Biochemist: A tryptophan on a helix stands out at this site, on a rhodanese-like domain-containing protein from the Asgard group. The target sequence, possibly one domain of the protein, is: MSWLIEIISREDLWSKIEKGDKFKLLDVRDTPDYKREHIVGALHVLIAKMDKKNLKKLLSEDDLIITYSKDVDCPASGIAAVKLQNLGYKNVLRYRGGWQEWKNSNLPTE

The starting binder is an antibody Fv: VH: QVQLVQSGAEVKKPGASVKVSCKASGYTFTSYLMHWVRQAPGQGLEWMGYINIFSGKTKYNEKFKGKATMTSDTSASTAYMELSSLRSDDTAVYYCARSRLIDRYLLDYWGQGTTVTVSS VL: DIVMTQSPSTLSASVGDRVTITCKASQSISDDLAWYQQKPGKAPKLLISDASSLQSGVPSRFSGSGSGTEFTLTISSLQPDDFATYFCQQNKDNTLTFGQGTKLEIK

This is the structural model for those sequences.
């Protein structure tokens, strides 16, 4: 049974970074997009590679996890968040505004 | 090539202040935290705090609140730490070191250190 | 604050020896632990992150293990370049705490 995925705003995501809150940020875009530029501190995870074995190298079950994708219309961050919940990760948020909103806001990237 | 180059050694009298600089190159300065770490002679490492270069917000180890002031100048890619009301036990090597903005604060690149000597 | 305690404070060893340095945290820090090497007159150098992940360019004779409150740094076959002081550091919260250091000296 999947729970409704809670959305985090750009402002709240940036606030967590400023405060030094502990969380994992997952970029679920295609590899070339991630390699070109991504949100500071984001880890790259392809949805097709999301399984317990691969994820345990990056995540603990009690981590706060925030997913993002290309933009507000891209469903990938939501799909990733649901998949994480089904794998037993209980603290999952979706940053729906995604890469496009972050970049357009001139917030820090890598 | 990531580099952090600190200002030169300082000799100060008790009651004075000192401002140490740390010039960054080889990376996007505003995308990282800058930490300061001190090491008294023959002693271990002691974290003093950090500045978020993008926002200017700081976090201090409680021990150094009121003693240390951390600032930055983004146009010069330089972080600063000022120590006020110097005492002889402030004699130490002071390092700047960077970390990523999120998740784990790993100090992956360090400046060469600045020796501050406080003596009468 | 989380207190990090290293043992031993000083370790004398010979080239080729296997050495182990221990770090204990006053409360659980999961695997949020780093190890640094510092040679005399130089800045510390990051060796290991996340308790066990070697940084790029660090020789494979270095390894880290542990989680929770107890962690170890192991050098499998000591080389002359390895005589230094080693520090552990927790990064579980947004304050950083170092262990007091372990000086590794030539016997």
């Amino acid at each position: 049974m999947s729970w409704l995925i809670e959305i985090i705003s750009r402002e709240d995501l940036w606030s967590k970074i400023e405060k030094g809150d502990k969380f994992k940020l997952l970029d679920v875009r295609d590899t070339p997009d991630y390699k070109r530029e991504h949100i500071v501190g984001a880890l790259h995870v392809l949805i097709a590679k999301m399984d317990k074995k691969n994820l345990k190298k990056l995540l603990s079950e009690d981590d706060l996890i925030i997913t993002y994708s290309k933009d507000v219309d891209c469903p990938a961050s939501g799909i990733a968040a649901v998949k994480l919940q089904n794998l037993g990760y209980k603290n999952v948020l979706r940053y729906r505004g995604g890469w496009q909103e972050w970049k357009n806001s001139n917030l820090p990237t890598e | 090539q990531v580099q952090l180059v600190q200002s030169g050694a300082e000799v100060k009298k008790p009651g004075a202040s000192v401002k140490v600089s740390c010039k960054a190159s080889g990376y996007t300065f505003t995308s990282y935290l800058m930490h300061w770490v001190r090491q008294a002679p023959g002693q271990g490492l002691e974290w003093m705090g950090y500045i978020n270069i993008f926002s200017g917000k700081t976090k201090y180890n409680e021990k150094f609140k009121g003693k240390a002031t951390m600032t930055s100048d983004t146009s010069a890619s330089t972080a600063y730490m000022e120590l006020s009301s110097l005492r002889s036990d402030d004699t130490a090597v002071y390092y700047c070191a960077r970390s990523r903005l999120i998740d784990r604060y790993l100090l992956d690149y360090w400046g060469q250190g600045t020796t501050v000597t406080v003596s009468s | 604050d989380i207190v990090m305690t290293q043992s031993p404070s000083t370790l004398s060893a010979s080239v080729g020896d296997r050495v182990t340095i221990t770090c204990k945290a006053s409360q659980s820090i999961s695997d949020d632990l780093a190890w640094y090497q510092q040679k005399p007159g130089k800045a510390p150098k990051l060796l290991i992150s996340d308790a066990s992940s070697l940084q790029s360019g660090v020789p494979s004779r270095f390894s880290g293990s542990g989680s929770g409150t107890e962690f170890t740094l192991t050098i499998s076959s000591l080389q002359p370049d390895d005589f230094a002081t080693y520090f552990c550091q927790q990064n579980k919260d947004n304050t950083l705490t170092f262990g007091q250091g372990t000086k590794l000296e030539i016997k």

How does it sit?

Structural biologist: Every structure and binding outcome here comes from a computational model, not from measurement. HC and LC mark the binder's heavy and light chains, each numbered sequentially. HC Phe54 rests against that tryptophan, target Trp14, while HC Leu101 and Ile102 cover a nonpolar patch around target Ile17 and Val40.

Biochemist: What does HC S31M do in CDR-H1?

Structural biologist: The serine hydrogen-bonds to the backbone of target Thr109. With methionine, predicted binding is weaker, and the binder cannot be placed reliably. Losing the polar group that makes this bond is a likely cause.

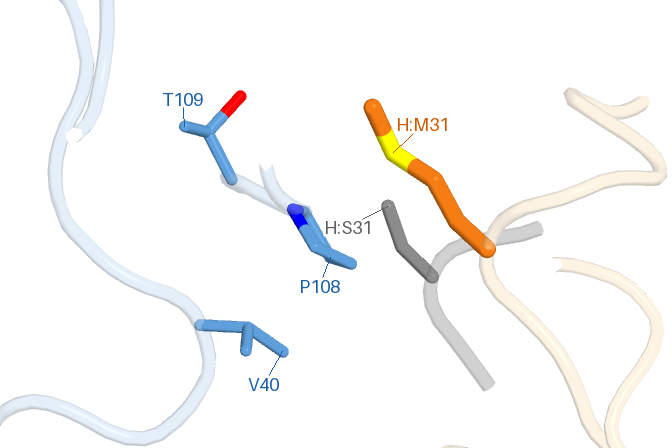
HC S31M near target Val40, Pro108 and Thr109, with the old side chain gray, the new one orange and target residues blue. Here and below, any dashes link polar atoms that lie close in one sampled model; the text goes by what most predictions agree on, which may be fewer bonds.

Biochemist: And HC N52L, in CDR-H2?

Structural biologist: The asparagine only grazes target Trp14 and Glu18. The modelled interface improves, making this variant the working design. Leucine lies against Glu18, probably suiting that side chain's nonpolar stem, although some contacts elsewhere lapse, including HC Ile102 with target Ile17.

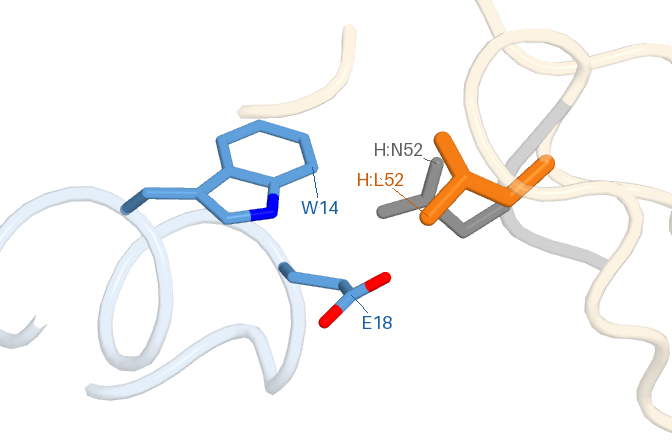
HC N52L beside target Trp14 and Glu18.

Biochemist: What about HC Y32Q with K57R?

Structural biologist: The tyrosine brushes target Glu110, and the lysine both lies along target Glu18 and forms a salt bridge with it. The pair scores below the working design. Arginine keeps the bridge without the packing, and glutamine finds no lasting partner. Either mutation could be responsible.

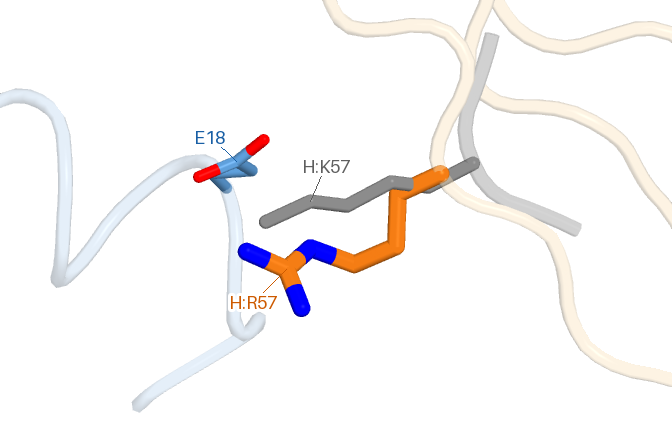
HC K57R beside target Glu18.

Biochemist: How does HC L33F fare?

Structural biologist: The leucine has no consistent contact with the target. The result is a large predicted loss. Phenylalanine just reaches target Ile17 and Gly20, the binder shifts, and HC Arg104 loses its hydrogen bonds to the target backbone. New contacts elsewhere apparently cannot compensate.

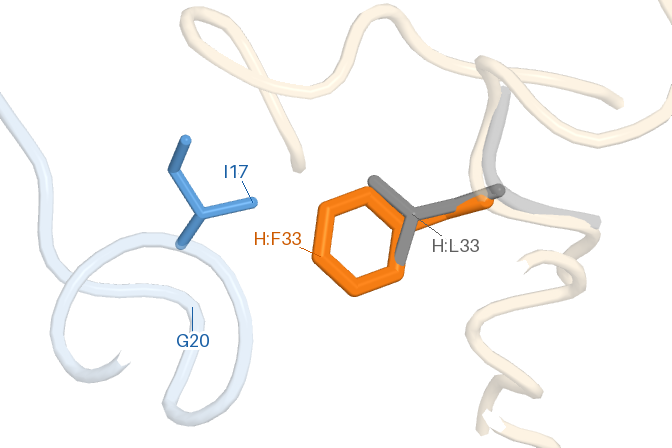
HC L33F near target Ile17 and Gly20, with the old binder laid onto the new pose.

Biochemist: And HC F54L together with R104G?

Structural biologist: The phenylalanine contacts target Trp14, Asn106, Leu107 and Pro108; the arginine hydrogen-bonds to the backbone of target Ile17 and Glu18. Predicted binding is much weaker, with no dependable pose. Two anchors are probably disturbed at once, and their shares cannot be separated.

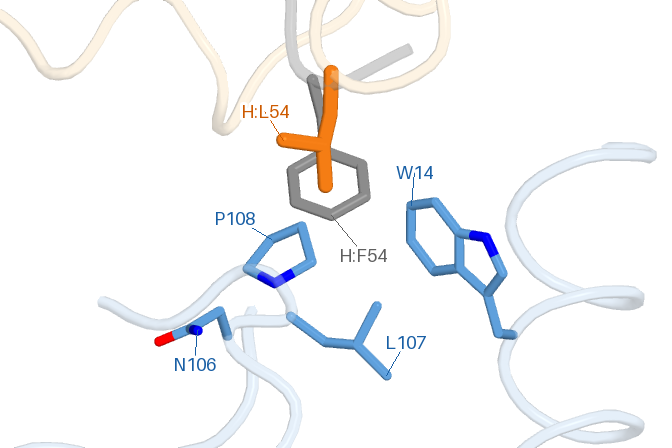
HC F54L among target Trp14, Asn106, Leu107 and Pro108.

Biochemist: What happens with HC Y105R, in CDR-H3?

Structural biologist: The tyrosine has no stable hold on the target. The modelled interface deteriorates. Arginine has no hold either, so the contacts leave this unexplained.

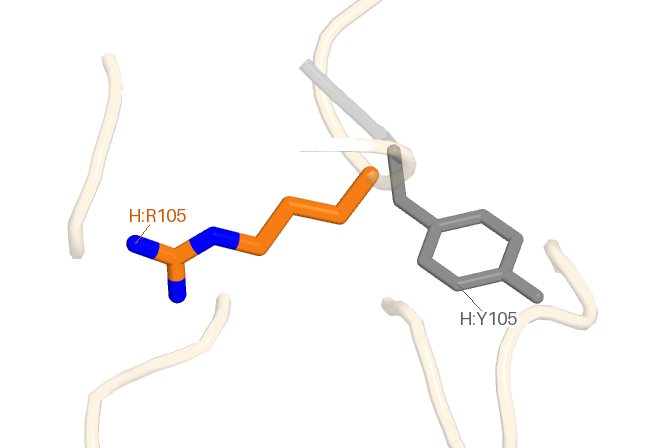
HC Y105R, with no target residue close enough to draw.

Biochemist: And LC S30K, in CDR-L1?

Structural biologist: The serine makes no persistent target contact. Predicted binding is essentially unchanged, and serine stays. Lysine also finds no partner, suggesting this position lies outside the interface.

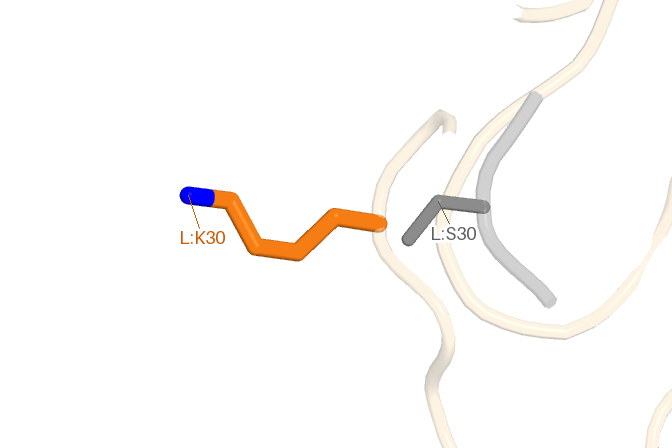
LC S30K, with no target residue near enough to show.

Biochemist: What does HC R104P do?

Structural biologist: It replaces the arginine bonded to the backbone of target Ile17 and Glu18. The variant scores far below the working design, and its placement is uncertain. Proline cannot donate those hydrogen bonds, on which this pose seems to depend.

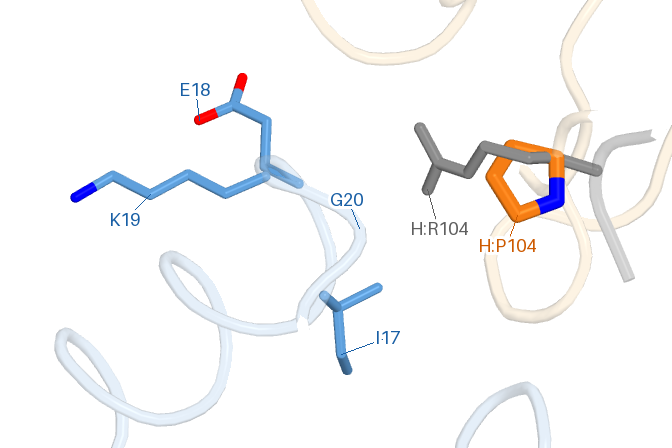
HC R104P beside target Ile17, Glu18, Lys19 and Gly20.

Biochemist: How about HC S31H?

Structural biologist: This is again the serine bonded to the backbone of target Thr109. Histidine brings a predicted gain and joins the working design. It keeps that bond and adds packing against target Pro108. A ring with polar nitrogens can plausibly do both jobs, unlike methionine.

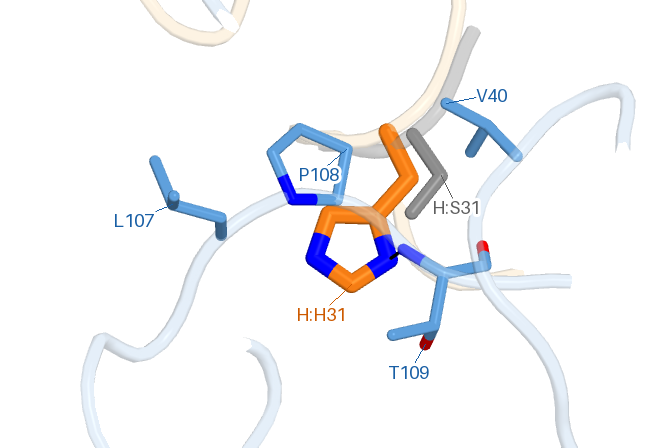
HC S31H near target Val40, Leu107, Pro108 and Thr109.

Biochemist: And HC L52H?

Structural biologist: The leucine leans on target Glu18. The modelled interface deteriorates sharply, leaving no trustworthy pose. Since leucine outperforms both asparagine and histidine, this spot appears to prefer a nonpolar side chain.

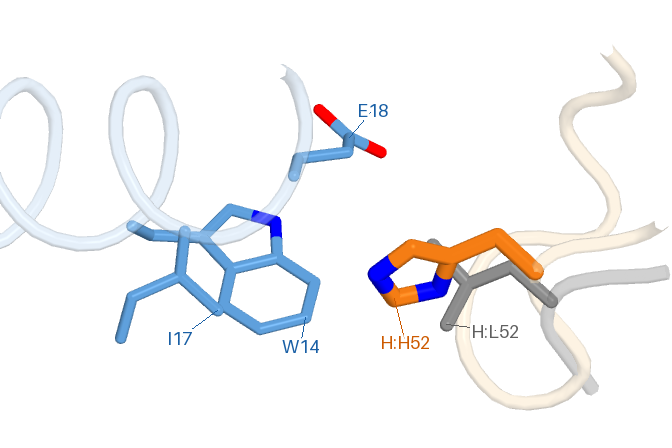
HC L52H near target Trp14, Ile17 and Glu18.

Biochemist: What of HC H31V with I102N?

Structural biologist: The histidine engages target Pro108 and Thr109, and the isoleucine touches target Gly41. Together the mutations give a large predicted loss. Valine still meets Pro108 and asparagine still meets Gly41, but the Thr109 hydrogen bond is gone. That may be the cost, or it may be the polar amide beside a nonpolar patch.

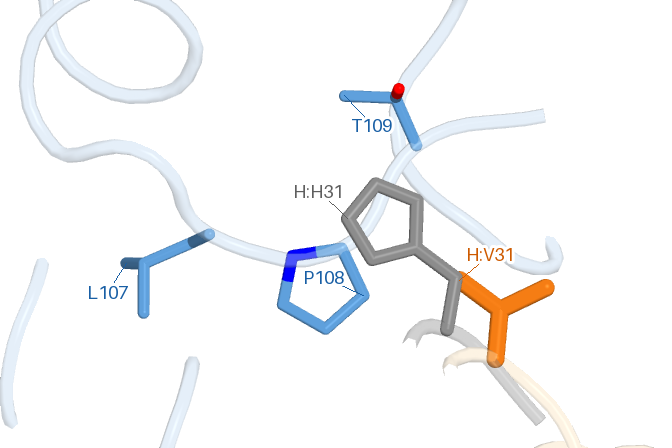
HC H31V beside target Leu107, Pro108 and Thr109.

Biochemist: And HC S55Y with I102A?

Structural biologist: The serine hydrogen-bonds to target Glu18, while the isoleucine sits against target Gly41. Predicted binding is far weaker, and no convincing arrangement emerges. Tyrosine may crowd the helix, or alanine may leave a gap; this variant cannot distinguish them.

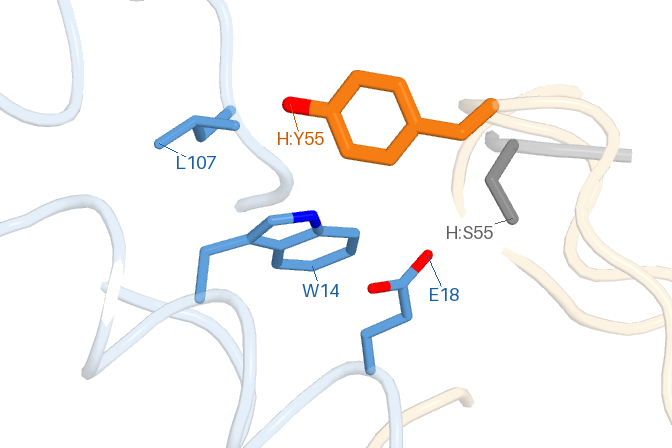
HC S55Y near target Trp14, Glu18 and Leu107.

Biochemist: What happens when HC L33F comes with R100P?

Structural biologist: The leucine still lacks a regular partner, and the arginine forms a salt bridge with target Glu110. This variant scores above the working design, so both mutations are kept. Proline makes no lasting target contact, but the binder shifts: phenylalanine settles on target Ile17, and HC Tyr50 hydrogen-bonds to the backbone of target Glu18 and Lys19. The salt bridges from HC positions 100 and 57 disappear. Because phenylalanine alone fares badly in an earlier background, proline may reshape CDR-H3 to allow a pose that accommodates the ring.

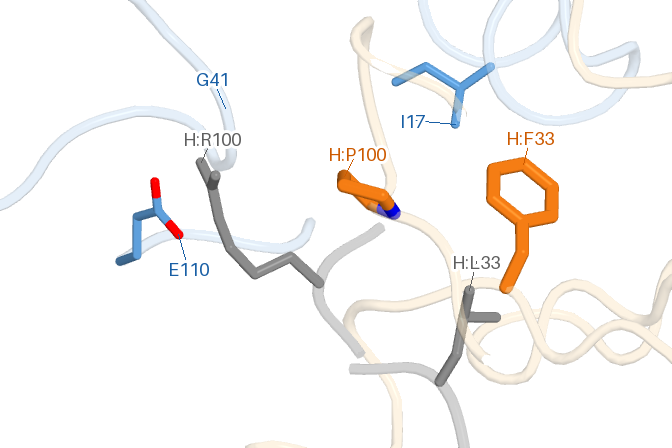
HC R100P and L33F with target Ile17, Gly41 and Glu110.

Biochemist: And HC I102L with R104P?

Structural biologist: In the shifted pose, the isoleucine contacts target Ile17, Phe23 and Leu25, while the arginine merely skims target Lys22. Predicted binding is stronger, and both mutations carry forward. Leucine keeps those contacts and also reaches target Val40 and Gly41. Proline rests on target Gly20, whose backbone gains a hydrogen bond from HC Tyr105. Proline is probably acceptable now because the arginine has already lost its bonds to the target backbone, though neither mutation can take sole credit.

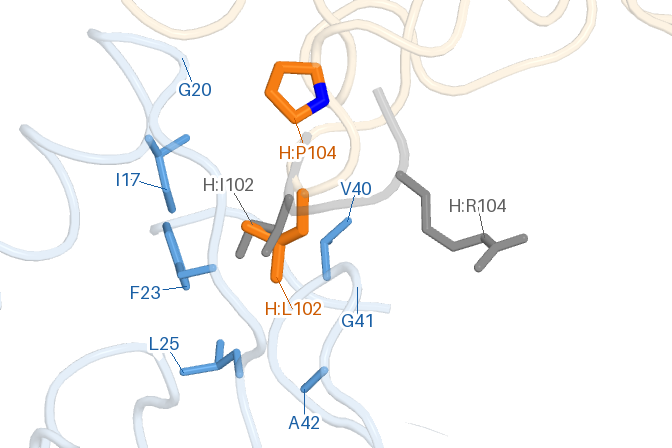
HC I102L and R104P with target Ile17, Gly20, Phe23, Leu25, Val40 and Gly41.

Biochemist: How does HC Y50H with L102W fare?

Structural biologist: The tyrosine hydrogen-bonds to the backbone of target Glu18, Lys19 and Gly20, and the leucine spans the nonpolar patch. There is a large predicted loss. Histidine loses the tyrosine's contacts, and tryptophan retains only target Val40 and Gly41. The former may be too short, the latter too bulky, or both.

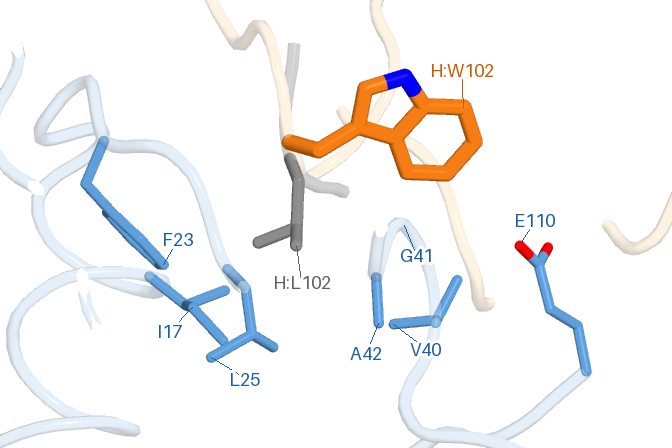
HC L102W among target Ile17, Phe23, Leu25, Val40 and Gly41.

Biochemist: And HC L101I?

Structural biologist: The leucine touches target Ile17, Val40 and Pro108. The variant scores about level with the working design, so leucine stays. Isoleucine adds target Trp14, but HC Phe33 loses Ile17 and HC Leu102 loses Val40, which looks like an even trade.

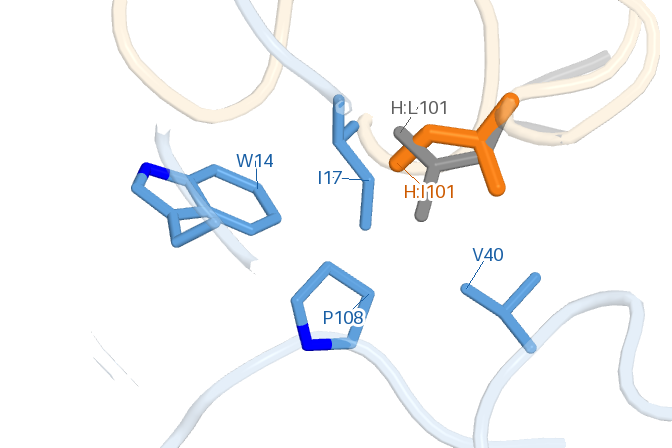
HC L101I among target Trp14, Ile17, Val40 and Pro108.

Biochemist: Which design comes out best overall?

Structural biologist: The one carrying HC S31H, L33F, N52L, R100P, I102L and R104P. It scores far above the start, with a confidently modelled interface: VH: QVQLVQSGAEVKKPGASVKVSCKASGYTFTHYFMHWVRQAPGQGLEWMGYILIFSGKTKYNEKFKGKATMTSDTSASTAYMELSSLRSDDTAVYYCARSPLLDPYLLDYWGQGTTVTVSS VL: DIVMTQSPSTLSASVGDRVTITCKASQSISDDLAWYQQKPGKAPKLLISDASSLQSGVPSRFSGSGSGTEFTLTISSLQPDDFATYFCQQNKDNTLTFGQGTKLEIK

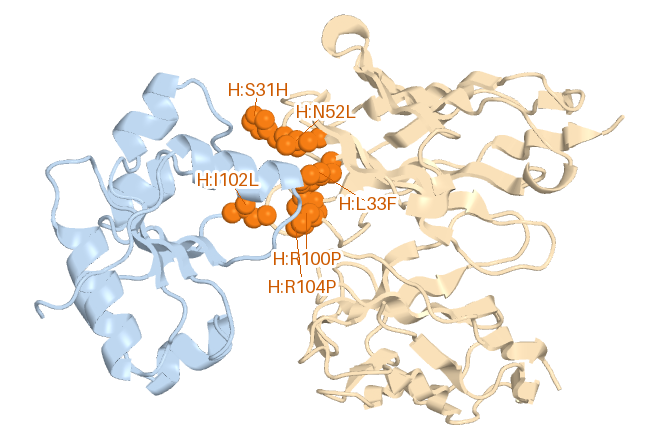
The final complex, with the target pale blue, the binder pale orange and side chains that differ from the start as orange spheres.

Biochemist: So what does this target want from a binder?

Structural biologist: The predictions favor a nonpolar center. Medium aliphatic side chains at HC 101 and 102 cover target Ile17, Phe23, Leu25 and Val40. HC Leu52 and Phe54 meet target Trp14, and HC His31 lies against target Pro108. Around that center, HC Tyr50 and Tyr105 hydrogen-bond to the target backbone where the helix ends, HC Ser55 bonds to target Glu18, LC Asp32 and Asn91 hold target Lys22, and LC Lys92 pairs with target Asp62. Several of these roles rest on modelled contacts alone.

The predictions disfavor methionine at HC 31 and the polar residues tried at HC 52. Paired mutations also caution against tiny, polar or very bulky residues at HC 102, and against shortening HC Tyr50 or Phe54. HC Phe33 and Pro104 depend on context: each is disfavored alone in the earlier pose, and both appear in favored designs only alongside HC Pro100 and the shifted pose.